The target is a DUF1659 domain-containing protein from Eubacterium.

Target sequence: MAVEETKKDTKLKVTVNHGEKLGKIERSSKSYGDVDHEATKEQLRSAYKHITGMQEPIGEGCERVTTSDITEIV

Starting nanobody, numbered sequentially along the chain: EVQLVESGGGLVQPGGSLTLSCAASGFTFSYSNDAWYRQAPGKKRELVAYIDSDGSTLYMKSVKGRFTISRDNAKNSVYLQMNSLRAEDTAVYYCAALDTLTGRGYWGQGTLVTVSS

In silico complex, binder last:
């Protein structure tokens, strides 16, 4: 019984810190799709630096998120 | 003086197409990482599409398959081809460039895209 993984989607997830409001730190995350499965960590970090460098919230996270199908080959 | 000048905005019907252009000057464009952002009335400015200096791209899910970002280093320009436009794409579109040599970011003035029947 063989099992196969097929990558469906790769995203860049960016997490930023908006600073303190009403005594709480506000964070948000966005995921950016249509990223080549073979995009290098340098390319992903470059996009992250651009995104956070063009805005005031402080970058706190740069993640690759891959979604795959795991299927049985009969 | 650094300038980013957007053009190509206008009024278009749903399902239509527009090409936005952004001409850059006053910095070394070949070392910039560039993007298109948009801001709809009452909303935050948000990323639409990104292209690095090597031509690798990233798109927001809402525009994937409909919009294409590209660059032409010989013309110091970045473009956004927008197809299958929807009313929700109505916004002011901004060109942004981050000069990787200096770490400085630059914004254009914006070009209005209105999608309405």
């Amino acid at each position: 019984m063989a099992v196969e993984e097929t990558k469906k989607d790769t995203k860049l997830k960016v997490t930023v810190n908006h600073g303190e409001k009403l005594g709480k730190i506000e964070r948000s995350s966005k995921s950016y799709g249509d990223v080549d499965h073979e995009a290098t960590k340098e390319q992903l970090r470059s996009a992250y630096k651009h995104i956070t460098g063009m805005q005031e919230p402080i970058g706190e996270g740069c993640e690759r998120v891959t979604t795959s199908d795991i299927t049985e080959i009969v | 003086e650094v300038q980013l000048v957007e053009s190509g905005g206008g009024l278009v019907q749903p399902g239509g197409s527009l090409t936005l252009s952004c001409a850059a000057s006053g910095f070394t464009f070949s070392y910039s990482n560039d993007a298109w952002y948009r801001q709809a009335p009452g909303k935050k400015r948000e990323l639409v599409a990104y292209i690095d200096s090597d031509g690798s791209t990233l798109y927001m899910k809402s525009v994937k398959g409909r919009f294409t970002i590209s660059r032409d280093n010989a013309k110091n320009s970045v473009y956004l081809q927008m197809n299958s436009l929807r009313a929700e794409d109505t916004a002011v579109y901004y060109c942004a460039a981050l000069d990787t040599l200096t770490g400085r970011g630059y914004w254009g003035q914006g070009t209005l895209v209105t999608v309405s029947s």

The structures here are computed rather than measured, so read every effect on binding as a prediction.

The first trial makes four mutations in the nanobody's binding loops: N33Q in CDR1, Y50H and S56Q in CDR2, and L98H in CDR3. The starting design cannot be placed reliably on the target, so its residues have no contacts to compare. Predicted affinity is about unchanged, and the starting design remains the template, the best design so far and the basis for each trial. The variant does settle into position: its Q33 backbone hydrogen-bonds to target H50, its own H50 lies against target S46, A47 and H50, H98 meets target G53, and Q56 grazes target E42 and Q43. These contacts do not explain the lack of a gain.

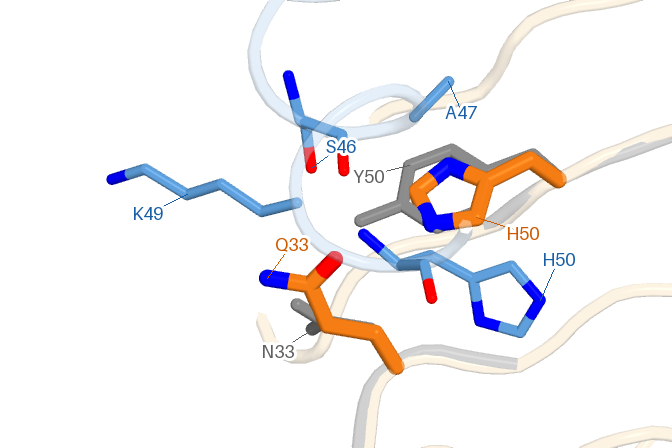
Binder mutations Y50H and N33Q near target S46, A47, K49 and H50, with old side chains gray, new ones orange and target residues blue. Each close-up shows one of several predicted models, with close polar atoms joined by dashes; the description keeps to bonds found in a majority of the models.

The second trial makes three conservative CDR2 mutations: Y50F and Y59F each remove a hydroxyl, and D52E lengthens an acidic side chain. The variant is predicted to bind about as well as the template and is not kept. Its placement is still uncertain.

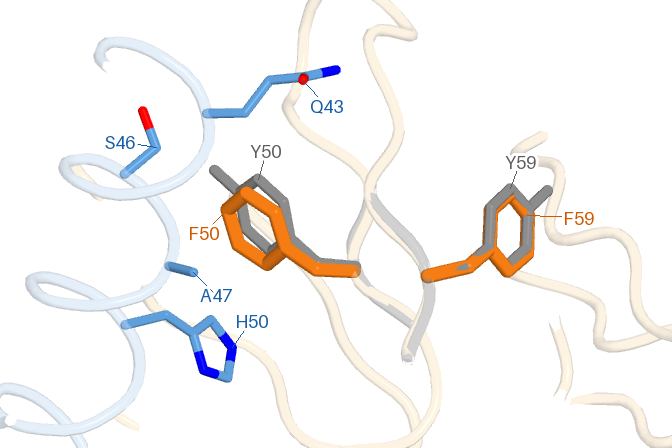
Y50F and Y59F, with target Q43, S46, A47 and H50.

Next, A35T alone replaces a small CDR1 side chain with a branched, polar one. Predicted affinity decreases. Space may be limited here, though there is no dependable pose to confirm it.

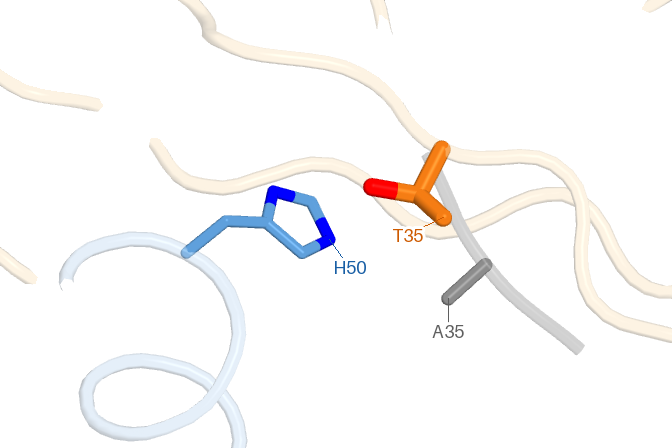
A35T beside target H50.

The fourth trial combines N33F and D34S in CDR1 with Y50N in CDR2 and Y106S in CDR3, adding one aromatic ring and removing two. This design is predicted to bind worse, and it offers no trustworthy contacts to show why.

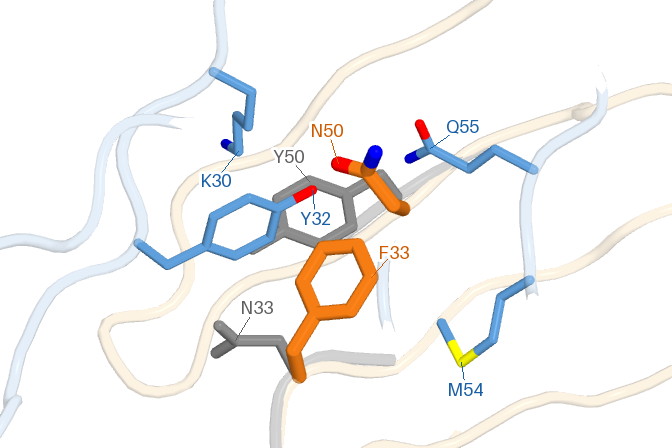
N33F and Y50N, with target K30, Y32, M54 and Q55.

N33H, A35L and D52Y then enlarge three side chains across CDR1 and CDR2 and remove a negative charge. Predicted affinity decreases, with the placement unresolved. As with A35T, position 35 gains bulk, but here the other mutations could equally be responsible.

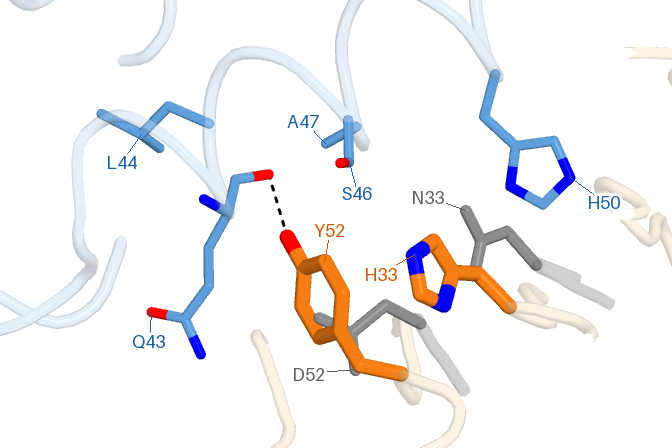
D52Y and N33H, with target Q43, L44, S46, A47 and H50.

The sixth trial alters all three loops through N33Y, L58V, G105N and Y106F. The result is predicted to bind worse and finds no clear site. Three different rings at position 33 have now appeared in unfavorable variants, although never as the only mutation.

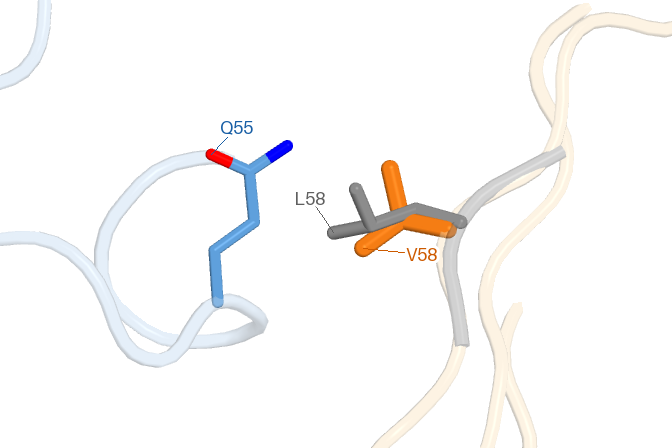
L58V, with target Q55.

In the seventh trial, F29L removes a CDR1 ring, while L98G and G105K take a side chain from one CDR3 position and add a charged one at another. Predicted affinity decreases. Moving a glycine could alter the loop's shape, but the modeled complex is too uncertain to tell.

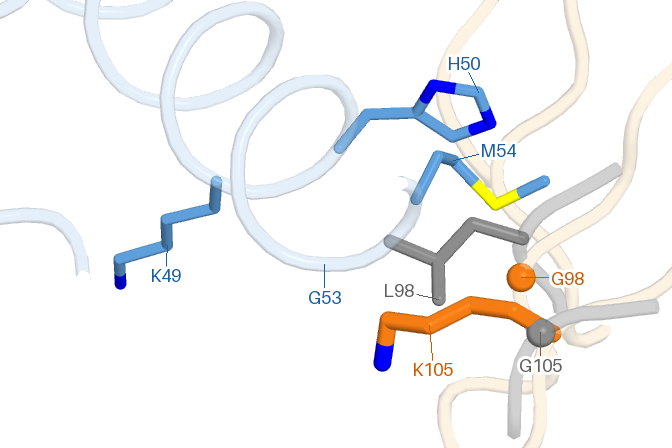
L98G and G105K, with target K49, H50, G53 and M54.

D34Y, D52H, Y59L and A96L come next, exchanging two of the binder's acidic residues for rings and introducing two leucines. The variant is predicted to bind worse, again without a reliable interface to interpret.

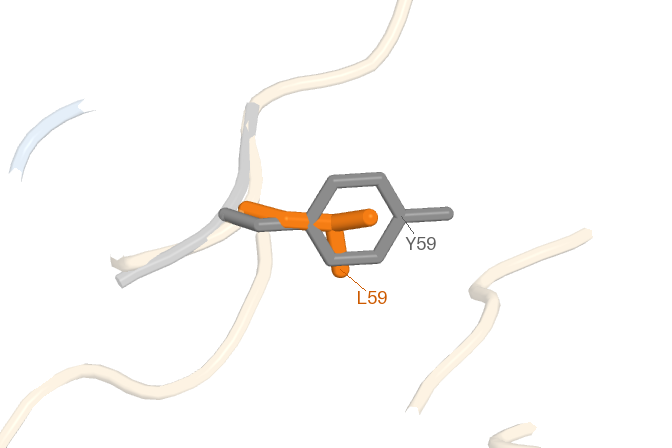
Y59L, with no target residue near enough to draw.

The ninth trial joins S56Y and Y59H in CDR2 with A96Q in CDR3. Predicted affinity decreases, so the starting design is still the template. No convincing pose emerges, and the cause stays open.

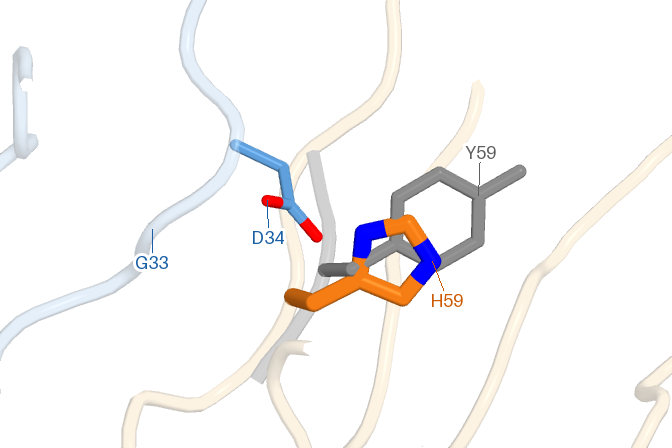
Y59H, with target G33 and D34.

The tenth trial makes only N33L, exchanging a polar CDR1 amide for a hydrophobic side chain of similar size. Predicted affinity increases greatly, and this design becomes the template. The nanobody now docks against a helical stretch of the target. L33 rests against target K49 and H50, and its backbone hydrogen-bonds to that histidine. Q33 also made this backbone bond, so the benefit probably comes from how leucine fits against the lysine's hydrocarbon stem and the histidine ring.

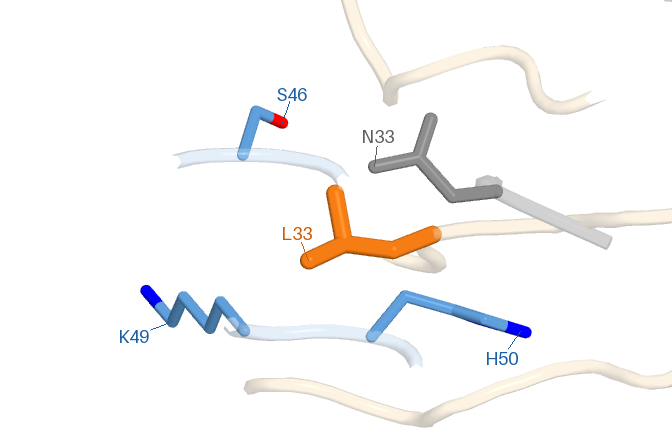
N33L, with target S46, K49 and H50.

On this template, the next trial makes L33I, Y50N, L58I and A97V. L33 holds the contacts just described, while Y50 hydrogen-bonds to target S46 and covers target S46, A47 and H50. L58 leans on target L44, and A97 brushes target H50 and M54. The variant is predicted to bind far worse and loses its defined pose. Removing the ring at position 50 could be responsible, as could adding three side chains that branch next to the backbone.

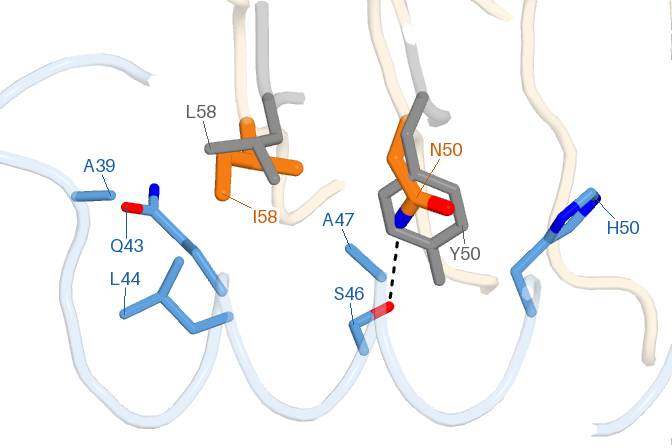
Y50N and L58I, with target A39, Q43, L44, S46, A47 and H50.

The twelfth trial combines Y50N, L58H and A96Y. It replaces the ring over target S46, A47 and H50, the leucine against target L44, and an alanine lightly touching target H50 and M54. Predicted affinity decreases sharply. The binder can no longer be placed with confidence, perhaps through lost packing in CDR2 or crowding at position 96.

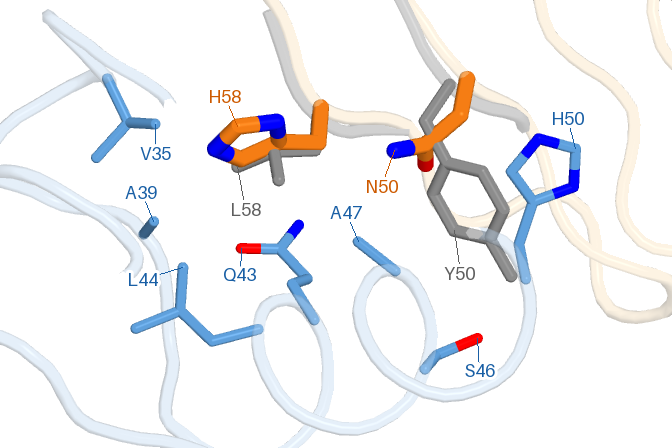
Y50N and L58H, with target V35, A39, Q43, L44, S46, A47 and H50.

G105L adds a side chain to a CDR3 glycine that just reaches target G53 and M54. With this one mutation, the design is predicted to bind far worse. Its pose becomes uncertain, suggesting that the loop needs either glycine's small size or its unusual backbone freedom.

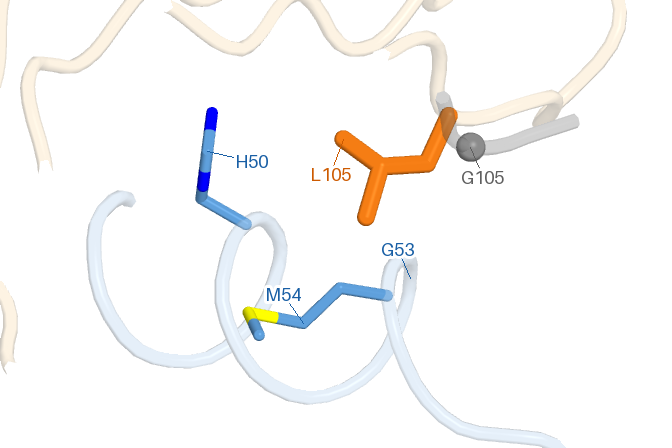
G105L, with target H50, G53 and M54.

The fourteenth trial makes Y50H, L98Y and G103E. In the template, Y50 lies along the target helix and hydrogen-bonds to its S46, L98 sits against target G53, and G103 skims that same glycine. Predicted affinity increases, and all three mutations enter the template. Binder H50 still covers target S46, A47 and H50 and bonds to S46, but its backbone partner shifts from S46 to A47. Y98 stays on target G53, E103 makes no lasting contact, and binder L58 gains packing against target Q43. A smaller polar ring may fit the helix better, though Y50H is not tested alone and brought no net gain in the first trial's combination.

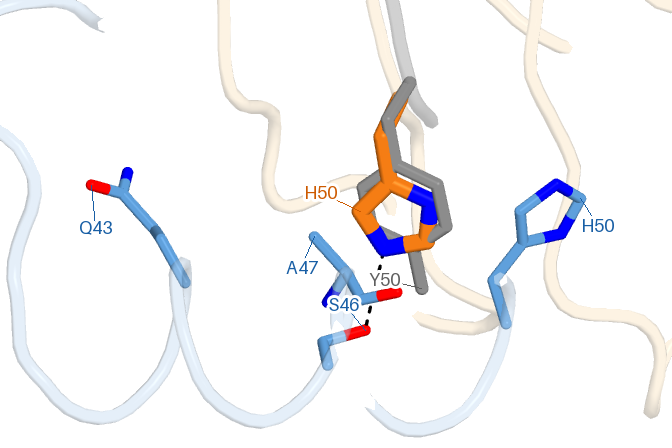
Y50H, with target Q43, S46, A47 and H50.

L58D, Y98H, G105N and Y106T follow. Beforehand, L58 nestles among target A39, Q43 and L44, Y98 meets target G53, G105 grazes target G53 and M54, and Y106 grazes target M54. Predicted affinity decreases steeply, leaving no reliable pose. A charge in leucine's largely nonpolar niche is a plausible cause, as is replacing G105, which was costly by itself with leucine.

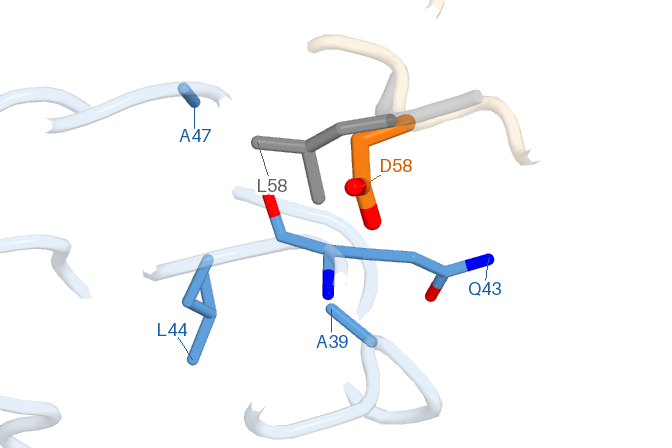
L58D, with target A39, Q43, L44 and A47.

The sixteenth trial isolates Y98V, shrinking the CDR3 residue that lies on target G53. Predicted affinity is essentially unchanged, so the template keeps Y98. Valine reaches target H50 and M54 as well as G53. The ring appears dispensable, and touching more residues does not necessarily improve a design.

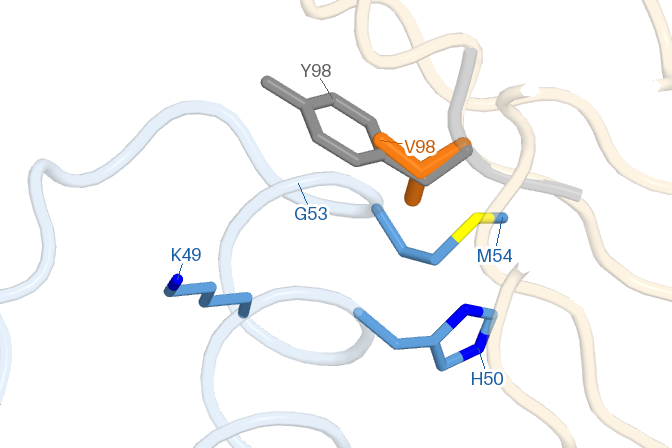
Y98V, with target K49, H50, G53 and M54.

Y98V returns alongside Y31D, S56T and T57L. In the template, Y98 contacts target G53, Y31 in CDR1 has no steady partner, S56 only brushes target Q43, and the T57 backbone hydrogen-bonds to that glutamine. This design is predicted to bind better and becomes the template. T56 now presses against target Q43 and S46, L57 retains the backbone bond, V98 meets target H50, G53 and M54, and D31 remains without a partner.

Elsewhere, binder H50 trades its bond to the backbone of target A47 for one to that of S46. Framework M60 gains packing and S62 a backbone hydrogen bond with target D34. Binder K61 loses its salt bridge to target D34, and binder Y59 its backbone bond to target D36. Because Y98V alone was neutral, the gain probably involves the other mutations, with threonine's added methyl at position 56 one candidate.

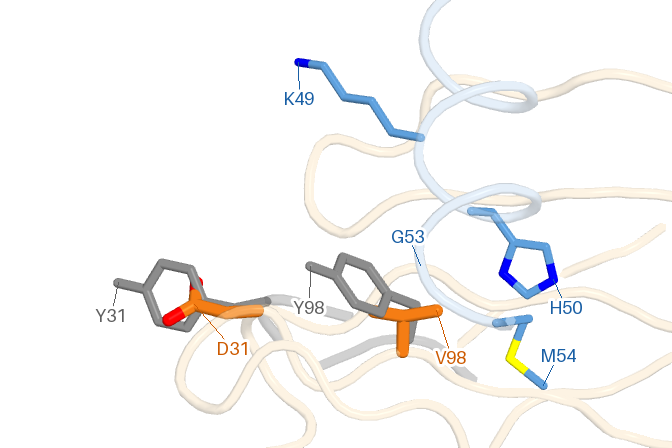
Y98V and Y31D, with target K49, H50, G53 and M54.

The eighteenth trial restores three starting residues through H50Y, L57T and V98L. Binder H50 had bonded to target S46 and the L57 backbone to target Q43, while V98 had touched target H50, G53 and M54. Predicted affinity decreases greatly. Y50 keeps the bonds to target S46 but no longer packs against it, T57 loses steady contact, and L98 moves to target K49. Hydrogen bonds from binder D52 to target S46 and from binder S62 to target D34 also vanish. The larger residues at 50 and 98 may unseat their neighbors, although an earlier template accommodated both, so context seems to matter.

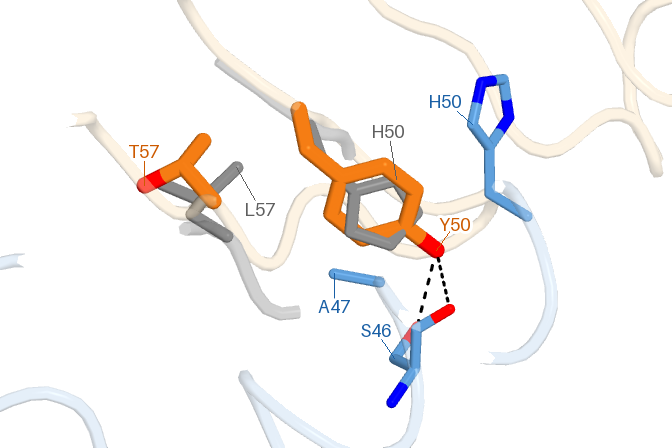
H50Y and L57T, with target S46, A47 and H50.

The nineteenth trial makes H50Y, D54K, L57S and V98S. D54 in CDR2 has no stable contact, while the other three engage the target helix from Q43 to M54. The variant is predicted to bind worse, and the template stands. The pose shifts: Y50 bonds to the backbone of target A47, K54 grazes target Q43, S57 skims target G33 to V35, and S98 hydrogen-bonds to target H50. Binder L33 gives up its packing on target K49 and its bond to target H50, gaining contact with S46. In the framework, Y37 stops packing against target H50, while L47 picks up target Y32 and I51. The new contacts apparently fail to repay those lost.

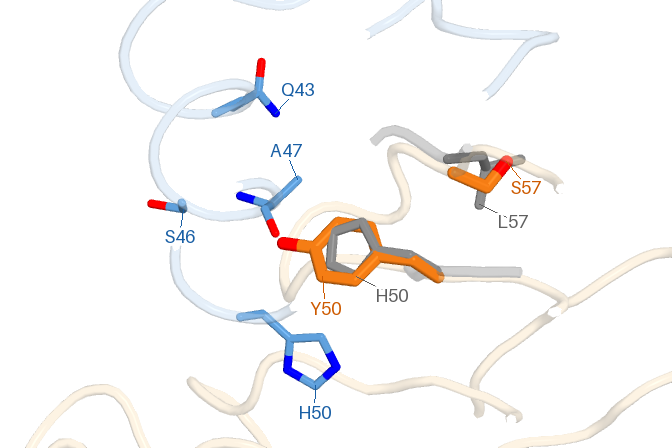
H50Y and L57S, with target Q43, S46, A47 and H50.

The best design overall comes from the seventeenth trial and carries Y31D, N33L, Y50H, S56T, T57L, L98V and G103E. It is predicted to bind far better than the start, with moderate confidence in the modeled interface.

Final sequence: EVQLVESGGGLVQPGGSLTLSCAASGFTFSDSLDAWYRQAPGKKRELVAHIDSDGTLLYMKSVKGRFTISRDNAKNSVYLQMNSLRAEDTAVYYCAAVDTLTERGYWGQGTLVTVSS

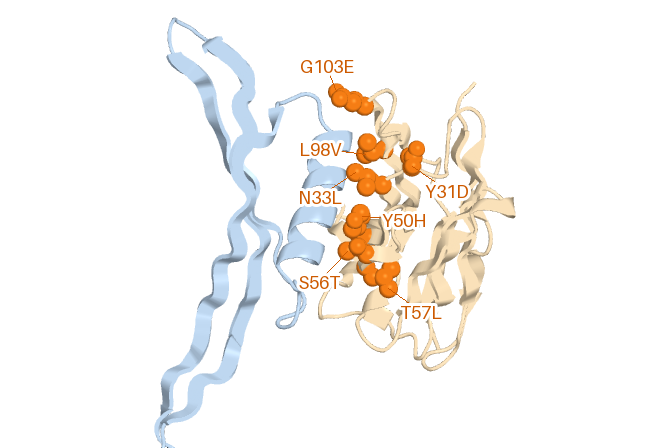
The whole final complex, with the target pale blue, the binder pale orange and side chains that differ from the start as orange spheres.

The predictions favor a binder that covers the target's helical surface from Q43 to M54 and surrounds target H50. The clearest preference is for leucine at binder position 33, against target K49 and H50. Binder A35 and Y37 also meet that histidine, and compact, nonpolar A96 and V98 join framework W107 against target M54.

In CDR2, where the evidence comes from combined mutations, the favored arrangement has a small hydrogen-bonding ring at 50 and aspartate at 52 engaging target S46, threonine at 56 and the backbone of 57 engaging target Q43, and leucine at 58 against target Q43 and L44. The framework holds the neighboring target loop: M60, K61 and S62 gather around target D34, and positively charged K64 forms salt bridges with target D36 and E38.

The predictions argue most directly against leucine in place of binder G105 and threonine in place of A35, suggesting that both should stay small. Less directly, they disfavor rings at 33, asparagine at 50, polar or charged residues at 58, bulk at 96, and returning 50, 57 and 98 together to their starting residues.